The surface covered by the binder was mostly a face of β-sheet, where aromatic and small side chains lay beside a pair of glutamates, with largely polar loops around the rim. It belonged to a SnoaL-like protein from Flavobacterium.

The target had this sequence: MKKIAIVVIGLVVLASCQEKQRYTQQSPEIDSFKKSIEAYEKADWATMKSFYADTAKIEHNVTKDKAVSIDKLIEVSKEDTKLFSNIDFIDSESEYEMVVTDNGETWVNFWGDWKGTLKATGEEYILPCAITAQFVNGKIVREVGFWNNTKIAMDMQKLSAATTAVDSTTTK

The starting design was a minibinder of 63 residues: MDYYGYYIGYADKENNTFYGRIVYVDKENMQLVRIEKRIIPLDEIKDIFDDDDYNLKYKEVEI

Here is the predicted structure of the unmutated complex.
């Protein structure tokens, strides 16, 4: 008796569902990174920290050998709220993507503008930022970021010098 | 060379395209200098890539 061909419908479904995406603008990792940014903006440090592995390495304006812990990042972020008000990443300038590198690492890339108003002067600053985060098992294990805070640093140095000159005059 | 080129992305050699951006950083103070435009022809950035590795790297560059 001649045989029955077994259907290959399963193969067609698998082929259409298994397209490799090494580049996307929508993913759970992107959603997690967005939520970590939102937590930072709200000064919700416990929620912000929850998106990071305990052993995460943070490289902000440094090379890899000078990475810091998530606890240090939280400490620095708290200092931001002491110095600046109205901290925000401008939504209309924020871009996110996820890439999978040739060696299989998953990274979320972010480009956006950080905004903050210096409490001491009322001056608003806008800093373009590039930040990328490697995700493993839904947690950030490495974060690399770059921005240029030279103007903020110079303006704060001028403010400190002016304060020192006033103190010297007063204490003479 | 006065700069690092820092890149995070995926190089599609078949289509001559880099998906991602290149970030240029001053080596002395590690401050951001420039962010390259997204989705770049590989020919425009070939001086940053080595033939054997397109993974996340720092590379010394001139700009």
């Amino acid at each position: 008796m001649k045989k029955i061909a077994i259907v290959v419908i399963g193969l067609v479904v698998l082929a259409s569902c298994q397209e490799k995406q090494r580049y996307t603008q929508q993913s759970p990792e992107i959603d997690s990174f967005k939520k970590s940014i939102e937590a930072y903006e709200k000064a919700d440090w416990a929620t912000m920290k929850s998106f990071y592995a305990d052993t995460a390495k943070i490289e902000h304006n440094v090379t890899k050998d000078k990475a810091v812990s998530i606890d240090k990042l939280i400490e620095v972020s708290k200092e931001d709220t002491k110095l600046f008000s109205n901290i925000d990443f401008i939504d209309s300038e924020s871009e996110y993507e996820m890439v999978v590198t040739d060696n299989g690492e998953t990274w979320v890339n972010f480009w956006g503008d950080w905004k903050g108003t210096l409490k001491a002067t009322g001056e608003e600053y806008i800093l373009p930022c590039a930040i990328t985060a490697q995700f493993v098992n839904g947690k950030i294990v490495r974060e690399v970021g770059f921005w240029n805070n030279t103007k903020i640093a110079m303006d704060m140095q001028k403010l400190s010098a002016a304060t020192t000159a006033v103190d010297s005059t007063t204490t003479k | 060379m006065d700069y690092y080129g820092y890149y995070i992305g995926y190089a599609d050699k078949e289509n001559n395209t880099f998906y991602g951006r290149i970030v240029y950083v001053d080596k002395e103070n590690m401050q951001l200098v420039r962010i390259e435009k997204r989705i770049i022809p590989l020919d425009e950035i070939k001086d940053i890539f080595d033939d054997d590795d397109y993974n996340l790297k720092y590379k010394e560059v001139e700009i």

Every structure here was predicted, and every outcome came from a computed assessment of the interface, not from measurement.

At the start, the binder's first two strands laid Tyr6, Ile8, Val23 and Val25 across the target's sheet. A binder loop carrying Met30 and Leu32 gathered around target Phe146, while binder Arg21 and Arg38 faced the acidic patch at target Glu95 and Glu97. Each candidate was made from the current lead, meaning the best design up to that point.

The first candidate, Ile8Ser/Leu32Arg, underperformed the starting design in silico by a wide margin. Binder Ile8 had rested against target Asn109 and Thr132, and binder Leu32 against target Phe146 and Trp147. Afterward, the binder could not be placed reliably. Shrinking one nonpolar side chain and putting a charge on another could each have been costly.

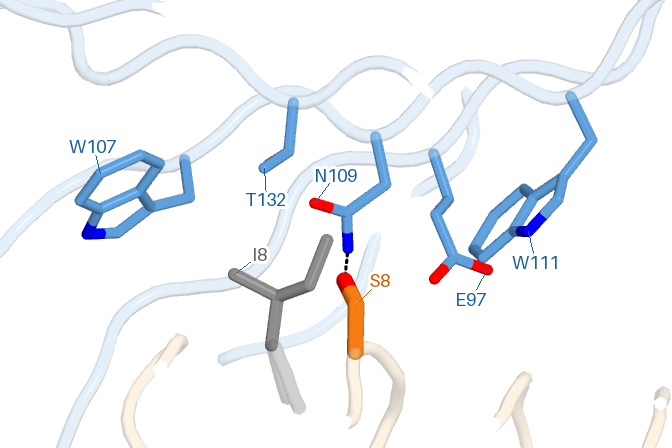
Ile8Ser near target Asn109 and Thr132, with the old side chain in gray, the new one in orange and target residues in blue. The close-ups each come from a single predicted structure, whose polar contacts are dashed; the text goes by what most predictions agree on, which may be fewer bonds.

Tyr6Arg/Val25Ile also fell far short of the starting design. Both original side chains had touched target Phe146, with the tyrosine reaching target Val144 as well, and no dependable arrangement emerged without them. A charge beside this nonpolar patch was a plausible cause, though the bulkier isoleucine could have contributed.

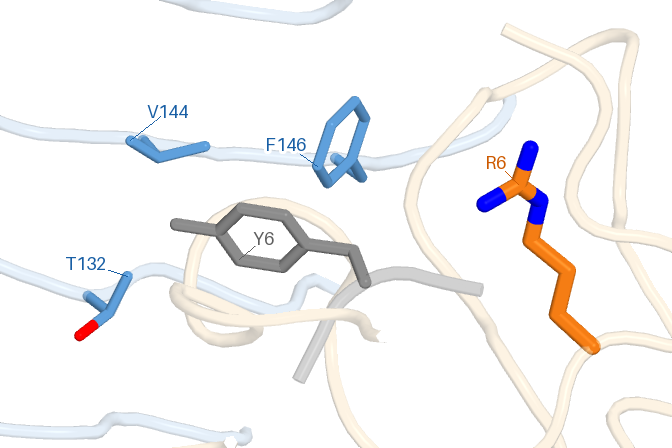
Tyr6Arg overlaid on the earlier pose, beside target Thr132, Val144 and Phe146.

Asp2Lys/Ile8Gln outperformed the starting design in silico and became the current lead, carrying both changes forward. Binder Gln8 kept the contact with target Thr132, hydrogen-bonded to target Trp107 and made a backbone hydrogen bond to target Asn109. Binder Tyr6 gained a hydrogen bond to target Thr132, although binder Val23 and Leu56 left target Phe146 and Trp107, respectively. Binder position 2 had no stable partner before or after. The glutamine's polar contacts offered the more visible explanation, but the two changes were not separated.

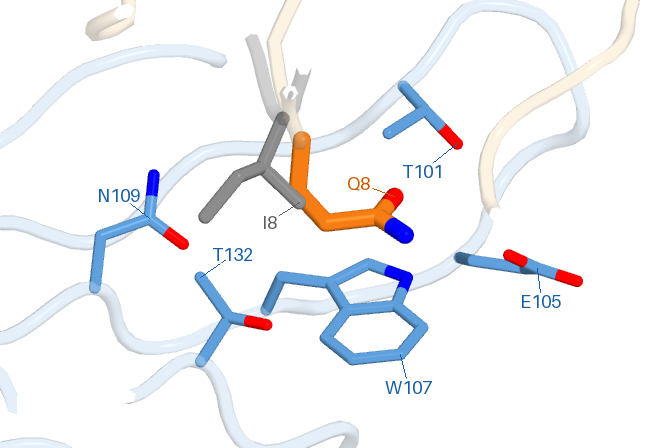
Ile8Gln among target Trp107, Asn109 and Thr132.

With Gly20Ser/Arg21Tyr, the next candidate heavily underperformed the current lead. Binder Arg21 had formed a salt bridge with target Glu95 while lying against target Trp111, and binder Gly20 had only grazed target Tyr23 and Glu97. The altered binder found no convincing position. Arginine can pair with an acid and lie along an aromatic ring at once, whereas tyrosine has no positive charge to offer, though the serine might also have interfered.

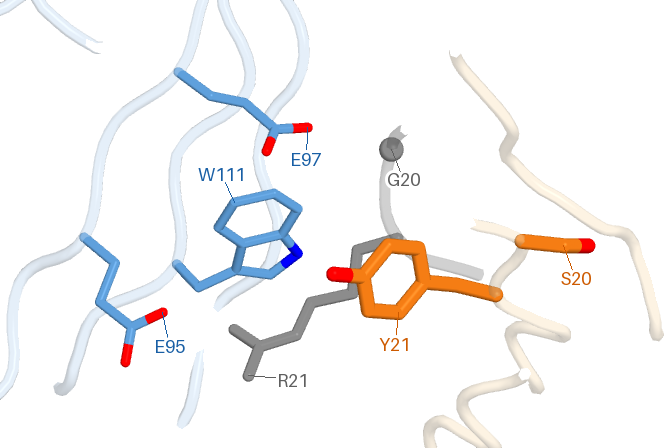
Gly20Ser/Arg21Tyr overlaid on the earlier pose, with target Glu95, Glu97 and Trp111.

Arg21Tyr/Tyr54Asn likewise underperformed badly in silico, leaving the binder's placement uncertain. Binder Tyr54 had no lasting target contact in this lead, so suspicion again fell on the loss of the arginine's interactions with target Glu95 and Trp111.

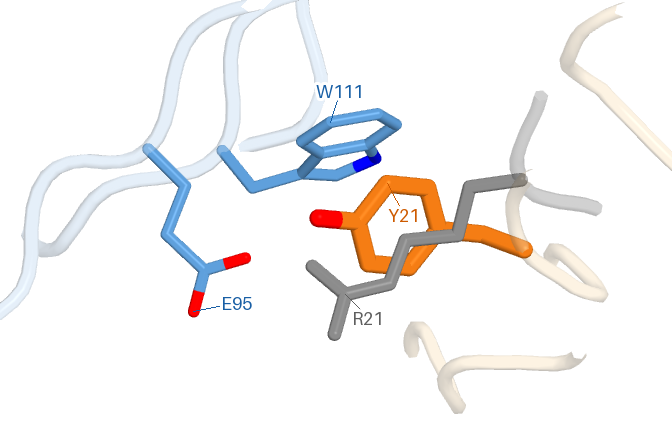
Arg21Tyr overlaid on the earlier pose, next to target Glu95 and Trp111.

Arg38Ser/Leu56Lys came out about level with the current lead and was not kept. Binder Arg38 had formed salt bridges with target Glu95 and Glu97; the serine instead hydrogen-bonded to Glu97 and touched target Trp111. Binder position 56 lost its contact with target Thr63, while binder Tyr10 picked up target Tyr23. Either the new contacts made up for the old, or these salt bridges had contributed little.

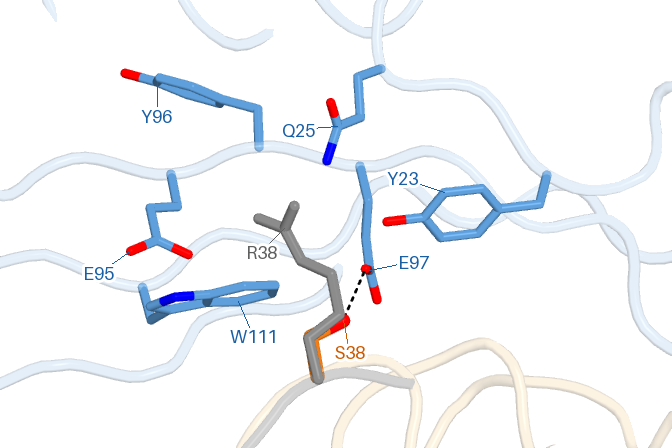
Arg38Ser with target Glu95, Glu97 and Trp111.

Changing both arginines, in Arg21Ala/Arg38His, gave a candidate that severely underperformed in silico. Their salt bridges to target Glu95 and Glu97 gave way to a complex too uncertain to interpret. Alanine is uncharged, and histidine mostly so at neutral pH. Since binder position 38 had just tolerated serine, position 21 seemed the more sensitive of the two.

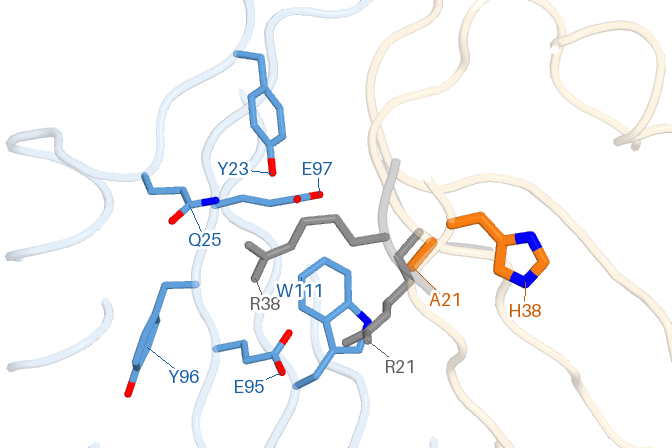
Arg21Ala/Arg38His overlaid on the earlier pose, facing target Glu95, Glu97 and Trp111.

The single change Gln8Met outperformed the current lead in silico and was carried forward. The glutamine's hydrogen bonds disappeared, and the methionine settled against target Trp111 and Thr132 as the binder shifted. Binder Val23 now met target Trp111 and Phe146, and binder Leu56 regained target Trp107, while binder Tyr6 let go of target Thr132 and Val144. A flexible, nonpolar side chain apparently allowed closer packing around the target's aromatic rings, which seemed to be worth more than the lost hydrogen bonds.

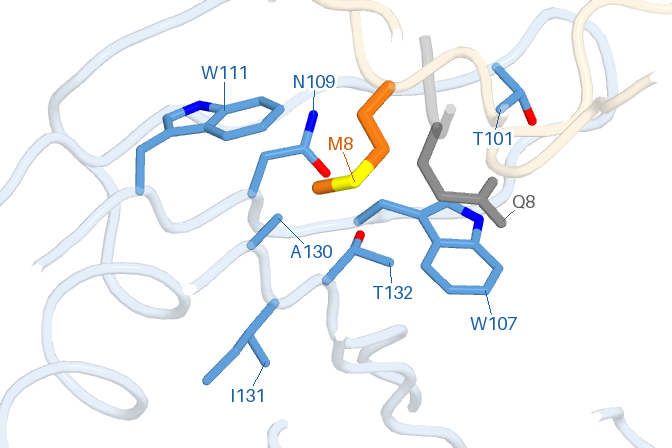
Gln8Met among target Trp107, Asn109, Trp111 and Thr132.

Against this new lead, Met8Gln/Asp26Leu underperformed. The binder moved, and its Gln8 returned to target Trp107 and Asn109 at the expense of target Trp111. Binder Val23 lost target Ala130, and binder Leu32 lost target Pro128. Neither residue at binder position 26 made a steady contact, so the result was consistent with simply undoing the methionine's benefit.

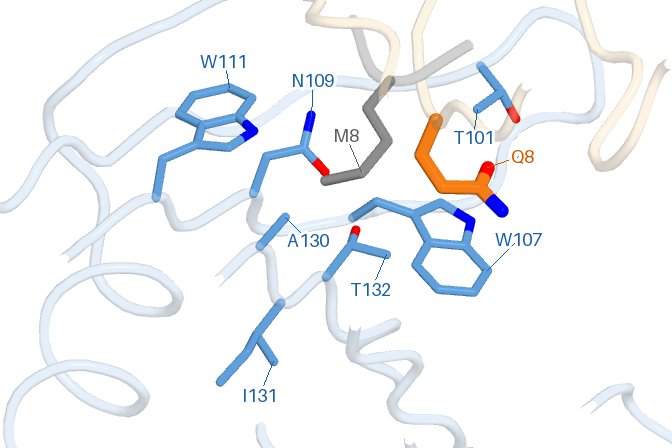
Met8Gln with target Trp107, Asn109, Trp111 and Thr132.

Val23Glu produced a steep drop in silico. Binder Val23 had nestled among target Trp111, Ala130 and Phe146, and with glutamate there the prediction gave no trustworthy binding mode. A carboxylate in that nonpolar spot would have to shed water with no positive partner in return, which probably explained the damage.

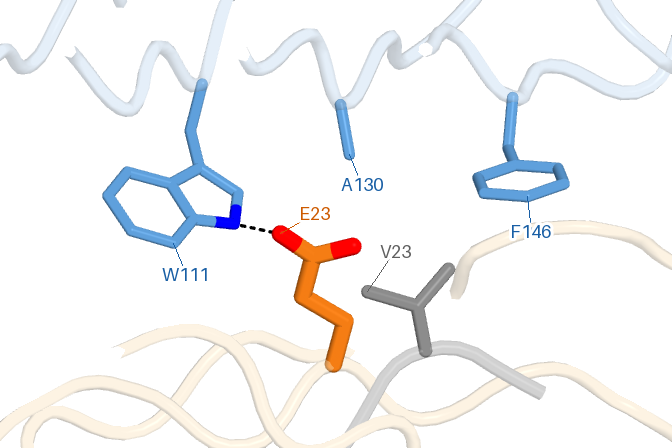
Val23Glu beside target Trp111, Ala130 and Phe146.

Gly9Lys, too, greatly underperformed the current lead. The glycine had only brushed target Glu97, Val99 and Asn109, and the lysine merely skimmed the latter two, forming no salt bridge. Elsewhere, binder Val23 lost target Phe146 and binder Leu32 lost target Pro128. A long side chain may have disturbed how the strand sat, but the local contacts did little to explain so large an effect.

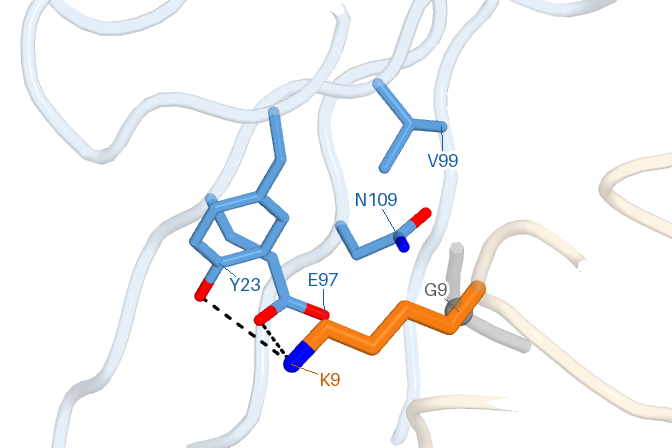
Gly9Lys near target Glu97, Val99 and Asn109.

Next came Met8Gln/Lys57Pro, which underperformed in silico. Once more the glutamine lay against target Trp107 instead of Trp111, and binder Val23 came away from target Trp111, Ala130 and Phe146. Binder position 57 had no regular partner in either form. Looser central packing was a likely cause, although proline can also distort a strand.

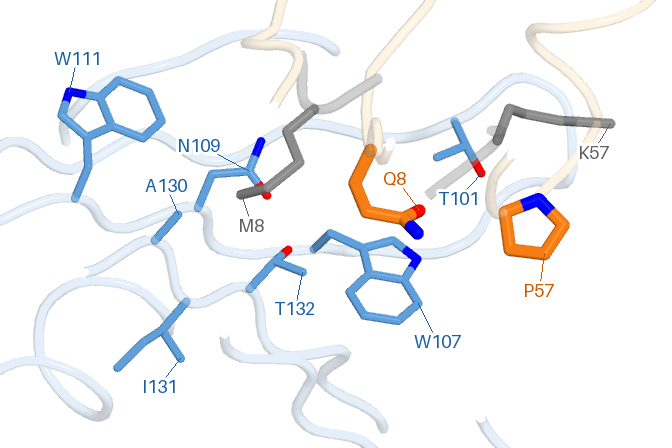
Met8Gln/Lys57Pro, shown with target Trp107, Trp111 and Thr132.

Met30Ile left its candidate far behind the current lead. Like the methionine, the isoleucine touched target Asn61, Val62, Thr63 and Phe146 and kept the backbone hydrogen bond to Asn61. The visible difference lay at binder Val23, which lost target Trp111 and Ala130. Branching close to the backbone might have altered how the loop seated the binder, though the unchanged local partners could not confirm that.

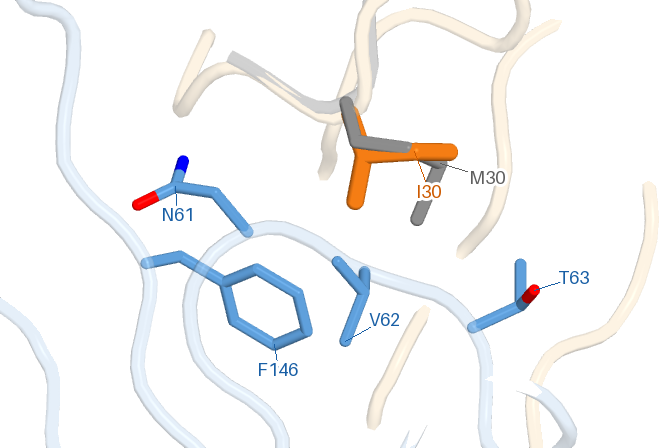
Met30Ile against target Asn61, Val62, Thr63 and Phe146.

The candidate carrying Arg21Gln underperformed in silico. The glutamine touched target Asn109, giving up the salt bridge with target Glu95 and the contact with target Trp111. Binder Met8 and Val23 also lost that tryptophan. Binder Lys37 took up contacts with both of the arginine's former partners, which may have softened the loss without repairing it.

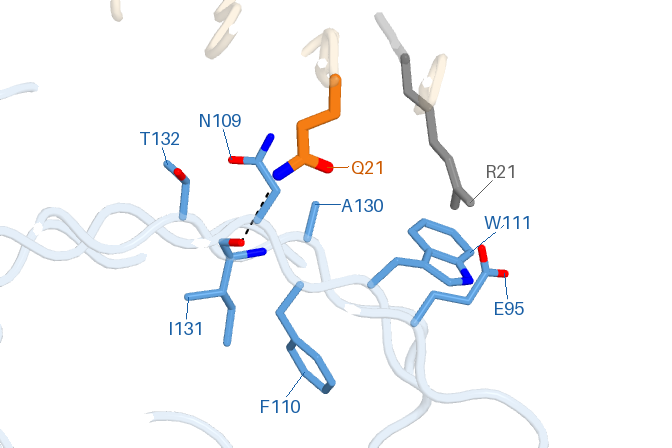
Arg21Gln with target Glu95, Asn109 and Trp111.

Leu56Met roughly matched the current lead, so the leucine stayed. It had touched target Trp107, Thr132 and Val144, and the methionine retained the latter two. This binder position seemed able to accept another nonpolar side chain of similar size.

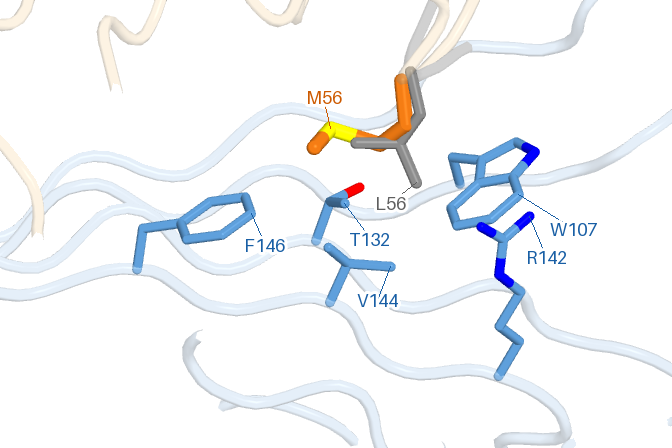
Leu56Met near target Trp107, Thr132 and Val144.

Met8His underperformed sharply in silico. In a shifted pose, the histidine leaned on target Trp107 and made a backbone hydrogen bond to target Asn109, but lacked the methionine's contacts with target Trp111 and Thr132. Binder Val23 also lost Trp111, and binder Leu56 lost Thr132. A rigid, polar ring presumably could not follow the surface as the flexible methionine had.

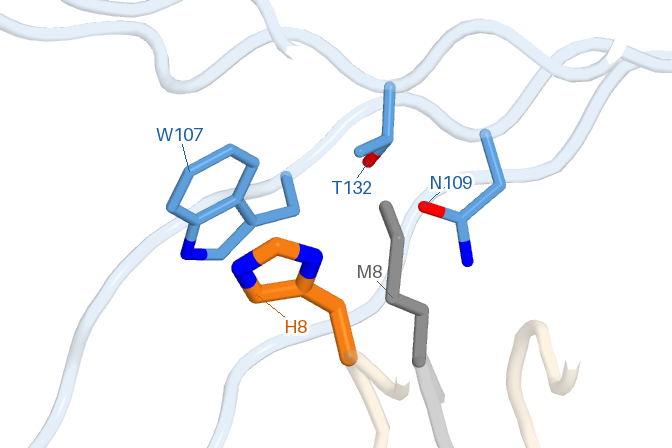
Met8His with target Trp107, Asn109 and Thr132, the old binder overlaid on the new pose.

For Tyr6Trp, the result was a large deficit against the current lead. The tyrosine had touched target Phe146; the tryptophan kept that contact and added target Thr132 and Val144, while binder Tyr58 also reached Phe146. The contacts did not explain the outcome, and they showed that touching more of the target was no guarantee of better predicted binding.

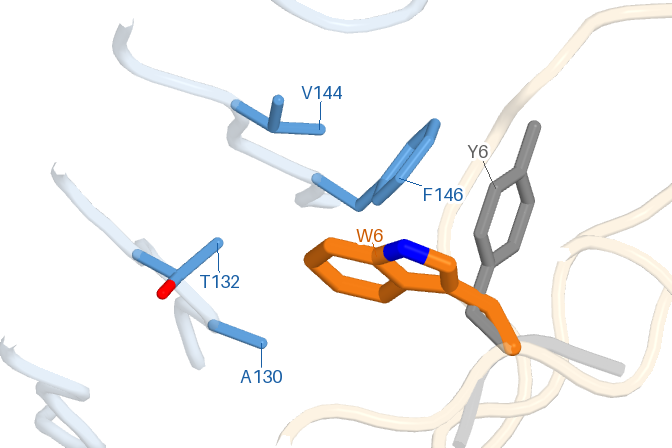
Tyr6Trp beside target Thr132, Val144 and Phe146.

Arg21Tyr, now made alone, drastically underperformed in silico. With the arginine's hold on target Glu95 and Trp111 removed, the binder again had no reliable placement. In this lead the tyrosine was sufficient to do the harm, supporting the inference that an aromatic ring could not stand in for the long, charged side chain.

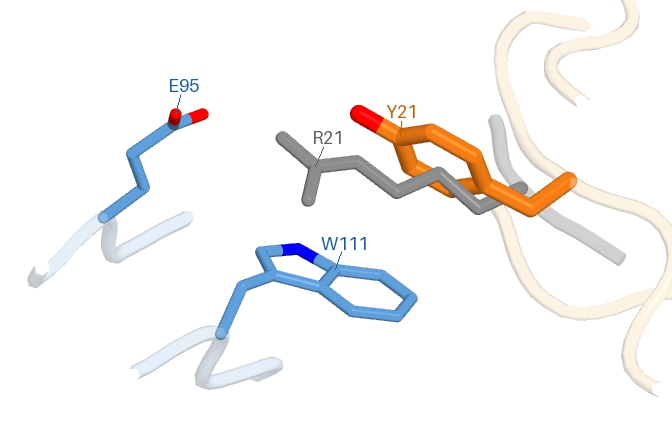
Arg21Tyr superimposed on the earlier pose, with target Glu95 and Trp111.

Met8Gln/Asn29Asp underperformed the current lead by a wide margin. The binder shifted, its Gln8 traded target Trp111 for Trp107, and binder Val23 and Leu32 lost target Trp111 and Pro128, respectively. Binder Asn29 had lightly touched target Asn61 and Thr150, whereas the aspartate held no steady contact. The drop exceeded those of the other returns to glutamine, suggesting an added cost from the negative charge in this loop, though that change was never tried alone.

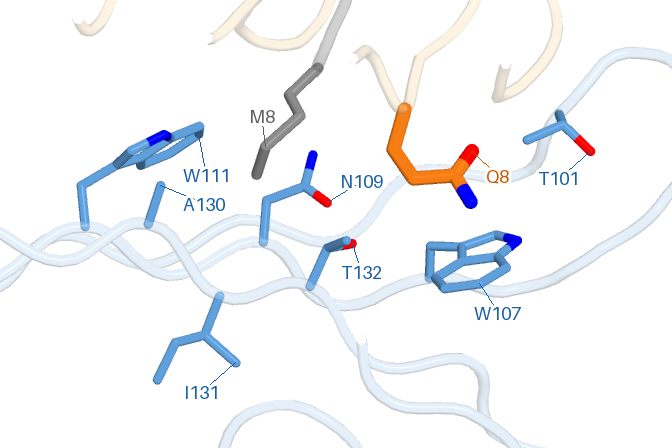
Met8Gln surrounded by target Trp107, Asn109, Trp111 and Thr132.

The best design overall was therefore the lead produced by Gln8Met. It differed from the start by Asp2Lys/Ile8Met, outperformed it in silico and had a confidently predicted interface.

Its sequence was: MKYYGYYMGYADKENNTFYGRIVYVDKENMQLVRIEKRIIPLDEIKDIFDDDDYNLKYKEVEI

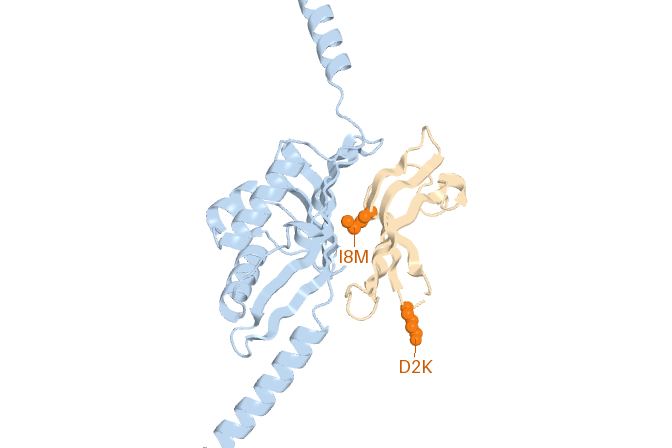
The whole final complex, with the target in pale blue, the binder in pale orange and the side chains changed by Asp2Lys/Ile8Met as orange spheres.

What the predictions favored on this target was close nonpolar packing around its Trp111 and Phe146, with a salt bridge alongside. Binder position 8 did best with flexible methionine, reaching target Trp111 and Thr132, and binder position 23 suited a small nonpolar valine between the aromatic rings. Binder position 21 called for arginine, which engaged target Glu95 and Trp111 together. Around target Phe146, the predictions favored keeping binder Tyr6 and Met30, and probably Val25 and Leu32, which were changed only in pairs. The binder's loop also made backbone hydrogen bonds to target Asn61, Trp147 and Asn148.

Binder positions 38 and 56 appeared more forgiving. The changes to avoid in the binder were an acid at position 23, glutamine or tyrosine at 21, histidine at 8 and lysine in place of Gly9. Even isoleucine at 30 and tryptophan at 6 were strongly disfavored, so the modelled surface seemed to select for the shape of a side chain as well as its chemistry.